# Fitting a helical minibinder to Rpo4

A protein surface that mixes aliphatic side chains, methionines and tyrosines with charged groups and exposed backbone poses a double problem. A binder has to cover the nonpolar patches without crowding them, and it has to offer partners to the polar groups that it takes away from water. Here that surface belonged to DNA-directed RNA polymerase subunit Rpo4 from a Desulfurococcaceae archaeon, and the binder was a helical protein of 84 residues.

Target sequence: MSLPLKVKVEKVKLLSNAEALKILKEHSEREREKTGAVSLLVQRVLEYLYKFNKVQVEKAEEFAEKLVAIGLRGESIVMIMNMCPRSVDELLTLLVYEERVPEKEQLERMLGIVSEYCVESRE

Starting binder sequence: DDDDDDEEIRELLEEIRELVEELRERLLELSPDGDNEVILSVVQMIILMAEARMKNVKKRPSDYGKRAIKAILRVAKSVLEILA

The predicted pose of the binder on its target:
Amino acid sequence: MSLPLKVKVEKVKLLSNAEALKILKEHSEREREKTGAVSLLVQRVLEYLYKFNKVQVEKAEEFAEKLVAIGLRGESIVMIMNMCPRSVDELLTLLVYEERVPEKEQLERMLGIVSEYCVESRE
Amino acid sequence: DDDDDDEEIRELLEEIRELVEELRERLLELSPDGDNEVILSVVQMIILMAEARMKNVKKRPSDYGKRAIKAILRVAKSVLEILA
């Protein structure tokens, strides 16, 4: 079986791009100080994270907490934080694992939260 | 047009699934440190987003989502080539 989503999410700690960026950046700095170099693997992932992360790293926890308060699953929260949807249609594509689709007013509230924490999209 | 895009995403998703399984095994063998778990989380989130878009076939995927998936696949392949 290739990818049971629920099992994979629970077995791998689910991190937004902003949280992953913080962790890997700090590790790469320690690794450079310790060994003088950073592995190419870490460098490639950092390049991806710098390019695609749209959330100020220091605000990622606050952003996630506001989405938790709406009642979203962890999968949905991370997908929203990573994609930074700018329309209801984009947001709805990320809610496929929710048992109930939020009401229009909640969807608009979620977009307001996104616009507060997400910087301008690169793509 | 949308059918071609959906088939492309499906092919990318299958390719990513194979890469994620291989990457997991390689990363656990090469480094027991927590960095590999973070990298796996990034790649796993790519798959989750792609699958979410495929499950919602009646909703048009955004151009950002498709481009992000393709860019992520290039990174995952590059990572596997480095680990080989």
């Amino acid at each position: 079986m290739s990818l049971p989503l629920k099992v994979k999410v629970e077995k791998v700690k689910l991190l937004s791009n902003a949280e992953a960026l913080k962790i890997l950046k700090e590790h790469s700095e320690r690794e450079r100080e310790k060994t003088g170099a950073v592995s190419l693997l870490v460098q490639r992932v950092l390049e991806y994270l710098y390019k695609f992360n749209k959330v100020q790293v220091e605000k990622a926890e606050e952003f996630a907490e506001k989405l938790v308060a709406i009642g979203l699953r962890g999968e949905s929260i991370v997908m929203i934080m990573n994609m930074c949807p700018r329309s209801v249609d984009e947001l709805l594509t990320l809610l496929v694992y929710e048992e109930r689709v939020p009401e229009k007013e909640q969807l608009e509230r979620m977009l307001g939260i996104v616009s507060e924490y997400c910087v301008e999209s690169r793509e | 047009d949308d059918d071609d895009d959906d088939e492309e995403i499906r092919e990318l998703l299958e390719e990513i699934r194979e890469l994620v399984e291989e990457l997991r095994e390689r990363l656990l063998e090469l480094s027991p440190d927590g960095d590999n778990e973070v990298i796996l989380s990034v790649v796993q989130m790519i798959i989750l987003m792609a699958e979410a878009r495929m499950k919602n076939v009646k909703k048009r995927p955004s151009d950002y989502g498709k481009r992000a998936i393709k860019a992520i696949l290039r990174v995952a392949k590059s990572v596997l080539e480095i680990l080989a």

Every structure and every verdict on binding came from computation, and none was measured.

In the starting model, binder helix 2 supplied most of the interface, running from target Leu24 and His27 to target Met79 and Val96. Helix 3 lay against target Leu41, Arg44 and Tyr48. Each mutant was made from, and compared with, the best design up to that point, called the incumbent.

## Glu21Met

Binder Glu21, in helix 1, had no steady contact with the target. The Glu21Met mutant was predicted to bind much as the incumbent did, and was set aside. Methionine found no partner either, which probably explains the indifference, although binder Asn56 gained a hydrogen bond to the backbone of target Thr93.

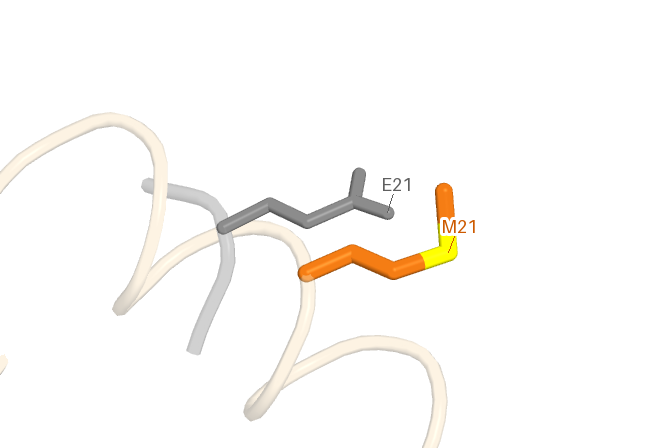
Glu21Met is shown with the old binder laid onto the new pose, the old side chain gray and the new one orange, and no target residue (otherwise blue) near enough to draw. These views use one predicted model apiece and draw its polar contacts as dashes; the description keeps to bonds found in a majority of the models.

## Met49Glu

Binder Met49, in helix 2, rested against target Met79 and Met83. For the Met49Glu variant, the predicted strength of binding persisted, and the incumbent stayed. Glutamate touched only Met83, while the binder shifted and brought its Arg53 against that same methionine. The rearrangement may have offset the lost packing.

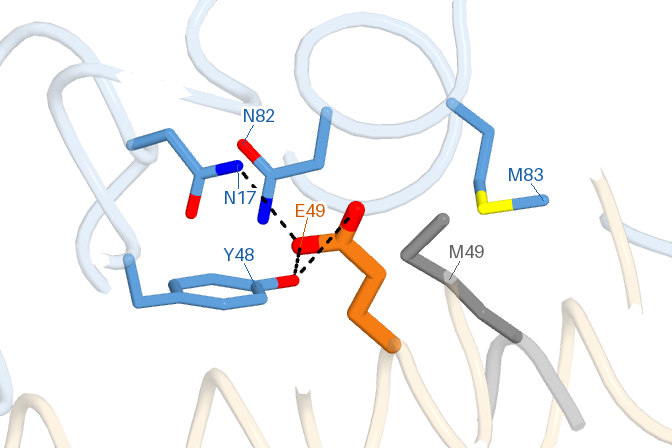
Met49Glu is overlaid on the new pose beside target Asn17, Tyr48, Asn82 and Met83.

## Leu40Phe, Leu48Phe, Glu51Arg and Ala52Met

Along binder helix 2, Leu40 grazed target Val12, Leu48 met target Glu75, Met79 and Tyr97, Glu51 touched target Leu5, and Ala52 touched target Met79. Next to the incumbent, this mutant was predicted to bind worse, and was dropped. It could not be placed reliably on the target. Enlarging two neighbors of Met79 may have crowded it, but no edit was tested alone.

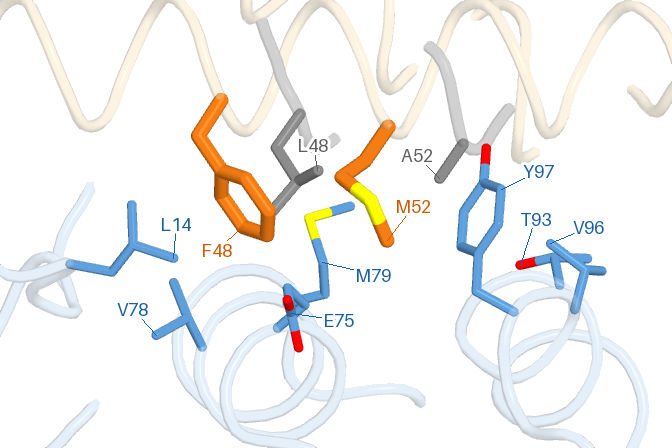
Leu48Phe and Ala52Met appear with target residues including Glu75, Met79 and Tyr97.

## Ile39Phe, Met45Leu, Glu51Met and Val79Ile

In binder helix 2, Ile39 lay against target Leu41 and Val45, Met45 against target Val78, and Glu51 against target Leu5. Binder Val79, in helix 3, also met Leu41. According to the prediction, these edits made the binder worse at holding the target, so none was kept. No dependable pose emerged. The replacements were all nonpolar, hinting that hydrophobic character cannot substitute for fit.

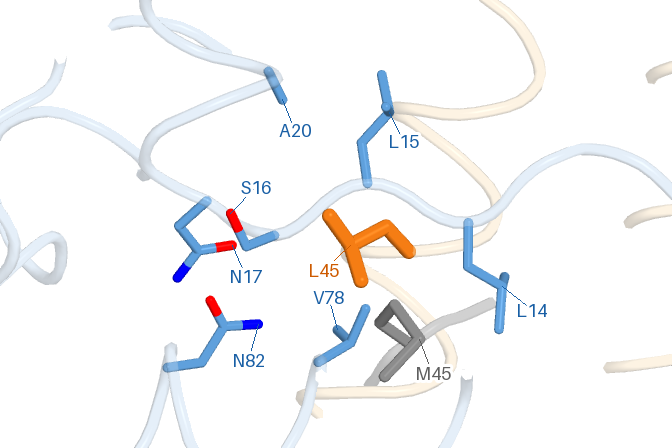
Met45Leu appears with target residues including Leu14, Val78 and Asn82.

## Glu21Asn, Val38Tyr, Gln44Asn and Arg53Lys

Binder Val38, in helix 2, nestled among target Leu15, Ala20, Ile23 and Leu24. On the same helix, Gln44 touched target Val12 and Arg53 hydrogen-bonded to target Thr93, while binder Glu21 had no partner. The binder with these edits was expected to bind less avidly than the incumbent, and was discarded. Its placement was uncertain. Tyrosine may have overfilled the valine's pocket, though the other edits could have contributed.

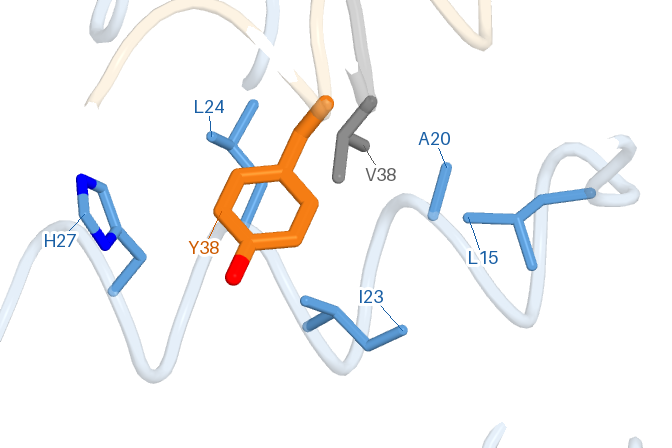
Val38Tyr is drawn among target Leu15, Ala20, Ile23, Leu24 and His27.

## Val38Leu

This edit changed only the binder valine enclosed by target Leu15, Ala20, Ile23 and Leu24. Placed in the incumbent, Val38Leu seemed unfavorable to predicted binding, and valine stayed. The mutant had no trustworthy pose. Leucine is also aliphatic, but it is one carbon larger and branches farther from the backbone, so the pocket probably selected for size and shape.

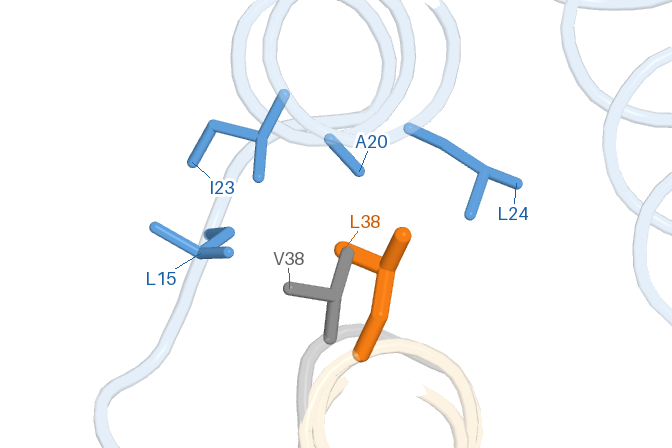
Val38Leu is drawn among target Leu15, Ala20, Ile23 and Leu24.

## Ser62Leu

Ser62, in a binder loop, only brushed target Glu90. The Ser62Leu mutant was predicted to bind about as well as the incumbent, and was not adopted. In a shifted pose, leucine skimmed target Thr93 instead. It presumably buried too little surface to profit from being hydrophobic.

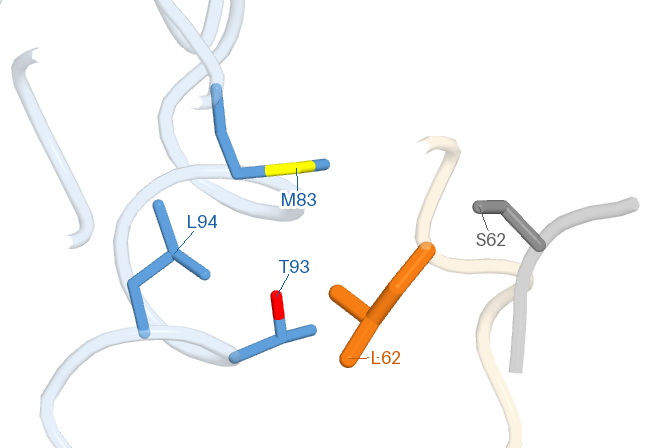
Ser62Leu is overlaid on the new pose near target Met83, Thr93 and Leu94.

## Val75Met

Binder Val75, in helix 3, leaned on target Tyr48. For the Val75Met variant, computed binding strength held steady, leaving the incumbent in place. The pose moved, and the longer side chain reached target Lys51 and Phe52. One packing arrangement had apparently been traded for another of similar worth.

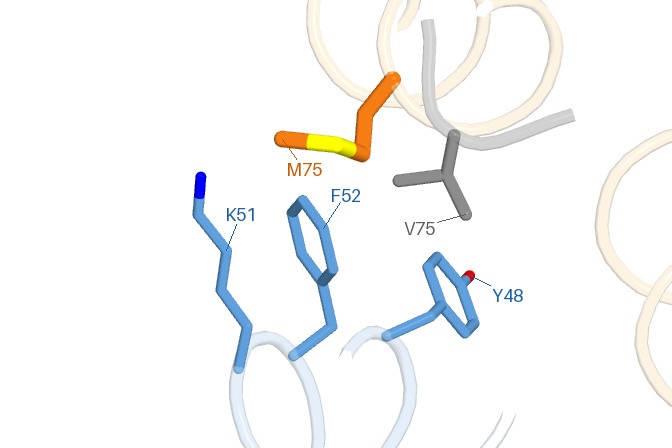
Val75Met is overlaid on the new pose beside target Tyr48, Lys51 and Phe52.

## Val38His

Histidine replaced binder Val38, whose neighbors were target Leu15, Ala20, Ile23 and Leu24. Next to the incumbent, the Val38His variant bound worse in the prediction, and was rejected. No reliable pose was found. A polar ring is a poor match for aliphatic walls, but the simplest inference covering histidine, leucine and tyrosine was that all were too large.

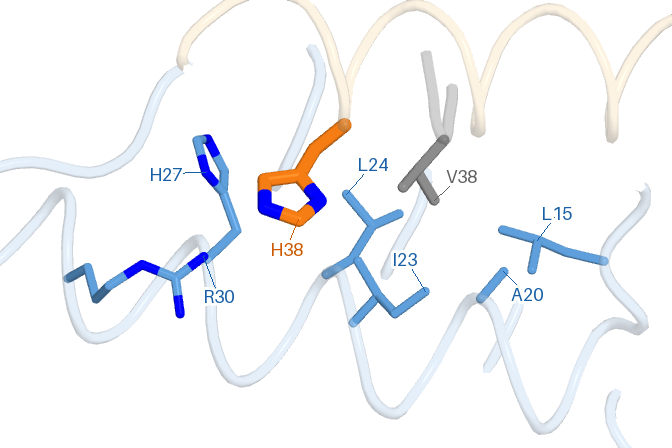
Val38His is drawn with target Leu15, Ala20, Ile23, Leu24, His27 and Arg30.

## Gly34Ala, Arg53Leu, Ala68Gln and Val75Glu

In binder helix 2, Gly34 had no steady partner and Arg53 hydrogen-bonded to target Thr93. In helix 3, Ala68 grazed target Phe52 and Val75 rested on target Tyr48. According to the prediction, these edits made the binder better at holding the target, and the mutant became the incumbent.

Binder Glu75 hydrogen-bonded to target Tyr48 while lying against both that ring and Phe52, and binder Gln68 reached target Met83. Binder Leu53 kept only a glancing contact with Thr93, and Ala34 made none. Glutamate can suit a tyrosine because its methylenes cover the ring while its carboxylate accepts a bond from the hydroxyl. Alanine may also have steadied the helix, but the gain belonged to the group.

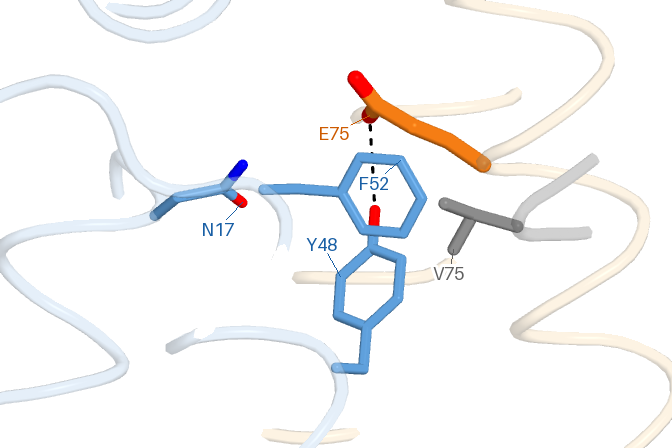
Val75Glu is overlaid on the new pose beside target Asn17, Tyr48 and Phe52.

## Glu51Leu

In the new incumbent, binder Glu51 lay just within reach of target Tyr97. The binder with Glu51Leu was expected to bind as avidly as the incumbent, and the edit was not kept. Leucine lightly touched target Leu5 and Tyr97, and binder Lys55 left target Val96. The position was probably too peripheral to matter much.

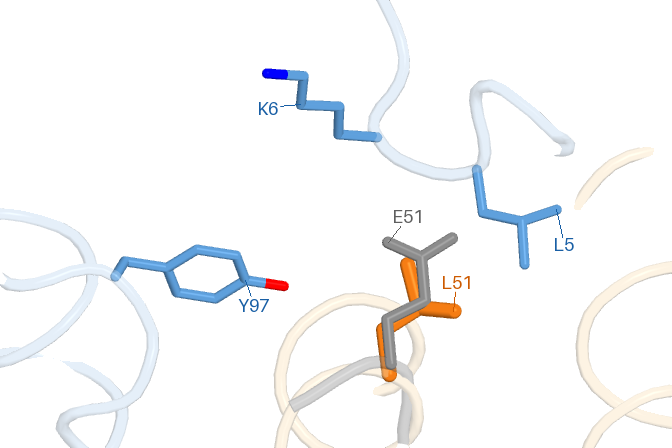
Glu51Leu appears near target Leu5, Lys6 and Tyr97.

## Arg24Tyr, Ser41Lys, Met45Tyr and Glu81Val

Binder Arg24, in helix 1, touched target Leu5, and Glu81, in helix 3, grazed target Arg44. In helix 2, Ser41 hydrogen-bonded to the backbone of target Lys13 and Leu15, and Met45 lay against target Leu14 and Val78. Together, the edits seemed inconsequential for predicted binding, and the incumbent stood.

Binder Lys41 kept the bond to Lys13 and lay along target Val12 and Leu15, while Tyr45 covered target Val78, Met79 and Asn82. Binder Tyr24 and Val81 had no steady partners. Gains and losses may have cancelled.

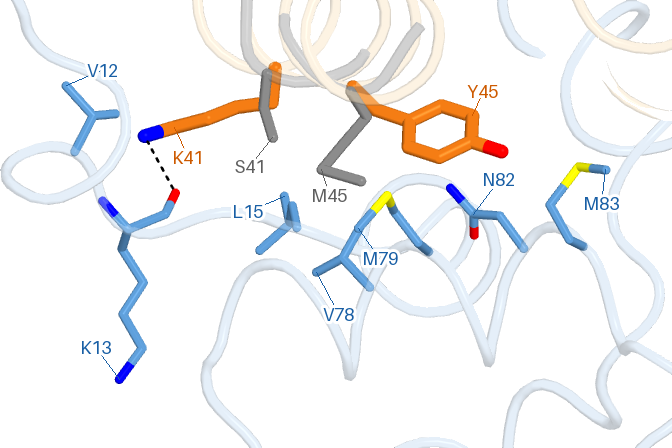
Met45Tyr and Ser41Lys appear with target residues including Lys13, Leu15, Val78, Met79 and Asn82.

## Gln44Arg, Ala52Tyr, Leu53Arg and Ser78His

Binder Gln44 bonded to the backbone of target Lys8 and also touched Val9 and Val12. The other binder residues made faint contacts: Ala52 with target Met79, Thr93, Val96 and Tyr97, Leu53 with Thr93, and Ser78, in helix 3, with target Tyr48. The mutant was predicted to bind less avidly than the incumbent, and was dropped.

Binder Arg44 bonded to the backbone of target Glu10 and Val12, Tyr52 pressed against target Met79, Val96 and Tyr97, and His78 met target Tyr48. Binder Arg53 made only light contacts. These plausible interactions did not explain the decline.

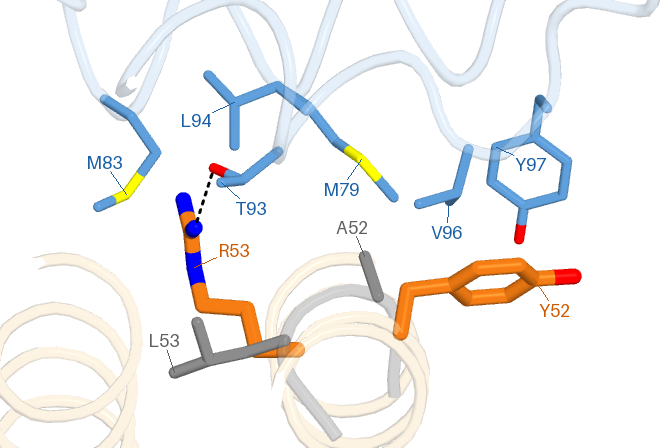
Ala52Tyr and Leu53Arg appear with target Met79, Met83, Thr93, Leu94, Val96 and Tyr97.

## Met49Thr

In the incumbent, binder Met49 touched target Met79, Asn82 and Met83. For the Met49Thr variant, the predicted strength of binding grew greatly, and it became the incumbent.

Threonine still met both methionines. Elsewhere, binder Asp35 reached target Val42, Tyr64 reached target Asp89, and Gln68 hydrogen-bonded to target Thr93, although binder Gln44 and Lys55 lost their packing against target Val12 and Val96, respectively. A compact side chain may have let the helices settle more snugly, a benefit that the longer, charged glutamate had not given in the starting design.

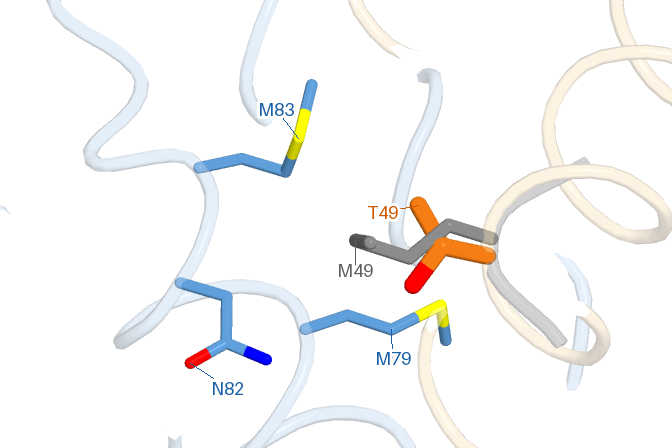
Met49Thr is drawn beside target Met79, Asn82 and Met83.

## Pro61Leu

Binder Pro61 sat in the loop before helix 3, without steady target contact. Next to the incumbent, the Pro61Leu variant was predicted to bind far worse, and proline stayed.

Leucine had no partner either, but the pose changed. Binder Glu8 and Glu15 formed salt bridges with target Lys54 and Lys51, while binder Val42, Thr49 and Tyr64 parted from target Leu49, Met79 and Asp89, respectively. Proline restricts the backbone, so it may have held the helices in register.

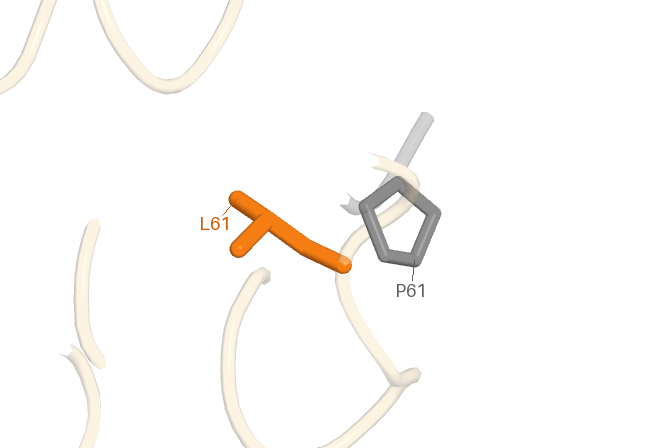
Pro61Leu is overlaid on the new pose, with no target residue close enough to draw.

## Ser41Ala

Binder Ser41 touched target Leu15 and hydrogen-bonded to its backbone. According to the prediction, Ser41Ala made the binder far worse at holding the target, and it was rejected.

Alanine kept the packing but lost the bond. The binder shifted, bringing its Leu12 and Leu19 onto target Phe52 and Tyr48 and pulling its Thr49 off both target methionines. A bond to this stretch of backbone probably anchored helix 2, consistent with the tolerated Ser41Lys-containing mutant, which had retained one.

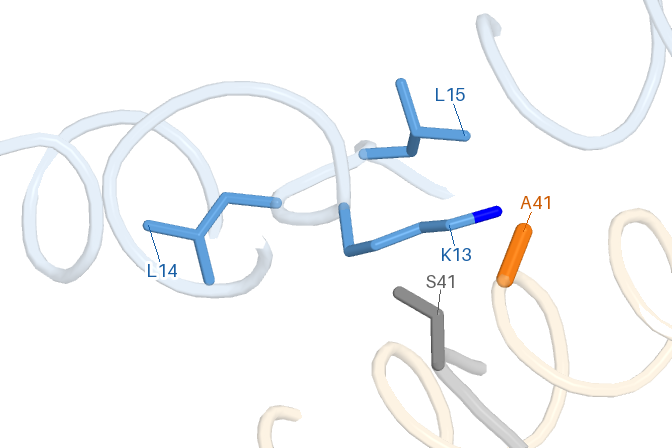
Ser41Ala is drawn beside target Lys13, Leu14 and Leu15.

## Glu37Arg, Ile39Val, Leu48Phe and Glu75Leu

In binder helix 2, Glu37 had no steady partner, Ile39 met target Leu41 and Val45, and Leu48 met target Glu75 and Tyr97. The binder's own Glu75 bonded to target Tyr48 and also touched Phe52. The binder with these edits was expected to bind far less avidly than the incumbent, and was discarded.

Binder Leu75 still covered both rings but could not form the hydrogen bond. Binder Val39 and Phe48 kept their partners, the latter adding target Met79, and Arg37 grazed target Val12. Contacts were lost at binder Asp35, Val42 and Tyr64. The missing bond was one plausible cause, but Leu48Phe had also appeared in an earlier unfavorable group.

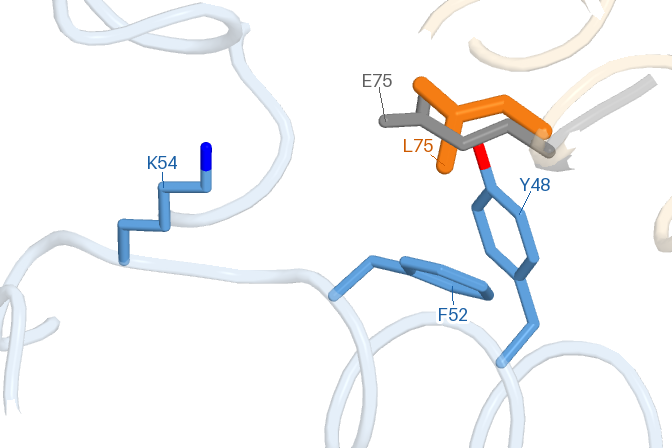
Glu75Leu is drawn beside target Tyr48, Phe52 and Lys54.

## Thr49Tyr

Binder Thr49 sat against target Met79 and Met83. Placed in the incumbent, Thr49Tyr seemed strongly unfavorable to predicted binding, and threonine stayed. Tyrosine touched both methionines and added target Leu94, but binder Tyr64 lost target Thr93. The ring may have propped the surfaces apart, in keeping with a preference for a compact residue here.

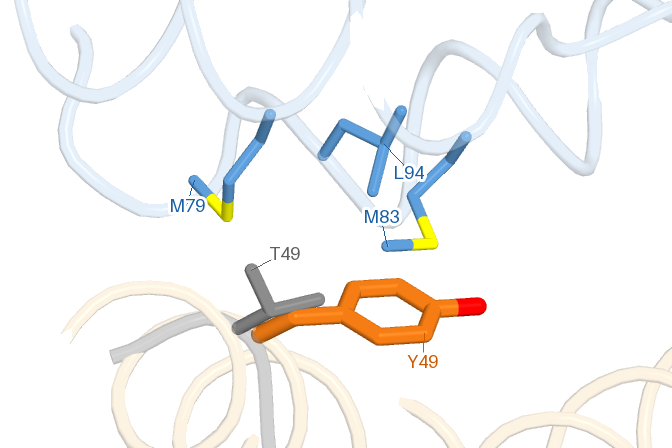
Thr49Tyr is drawn beside target Met79, Met83 and Leu94.

## The resulting design

The best design overall carried Gly34Ala, Met49Thr, Arg53Leu, Ala68Gln and Val75Glu. It was predicted to bind far better than the start, with a confidently modelled interface.

Final binder sequence: DDDDDDEEIRELLEEIRELVEELRERLLELSPDADNEVILSVVQMIILTAEALMKNVKKRPSDYGKRQIKAILREAKSVLEILA

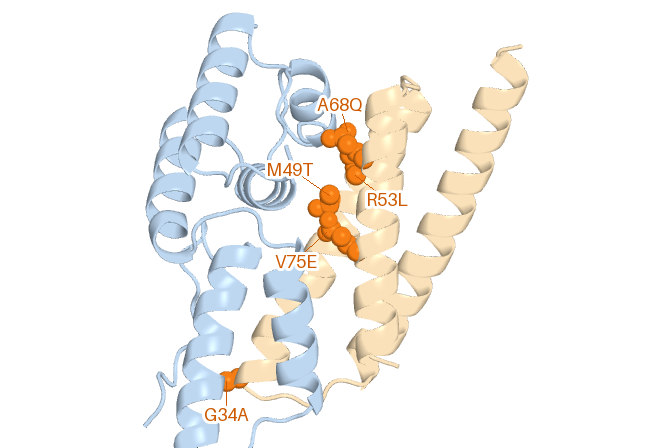
The whole final complex is shown with the target pale blue, the binder pale orange, and the side chains that differ from the start as orange spheres.

## What Rpo4 wants from a binder

On binder helix 2, the predictions favored compact side chains: valine at 38 in the pocket of target Leu15, Ala20, Ile23 and Leu24, a hydrogen-bonding residue such as serine at 41 facing the backbone near Leu15, and threonine at 49 against target Met79 and Met83. Binder Ile39, Val42, Met45, Leu48 and Ala52 supplied the surrounding nonpolar packing, and Asp35 bonded to target His27.

On helix 3, they favored polar side chains that both pack and hydrogen-bond, with binder Gln68 at target Met83, Glu90 and Thr93, and binder Glu75 at target Tyr48 and Phe52. Support for these two came from grouped edits and was less certain.

The predictions argued against enlarging binder Val38, putting a bulky ring at 49, removing the hydrogen bond at 41, or giving up the loop's Pro61. Hydrophobic edits at the fringe, at binder positions 21, 51 and 62, brought no predicted benefit.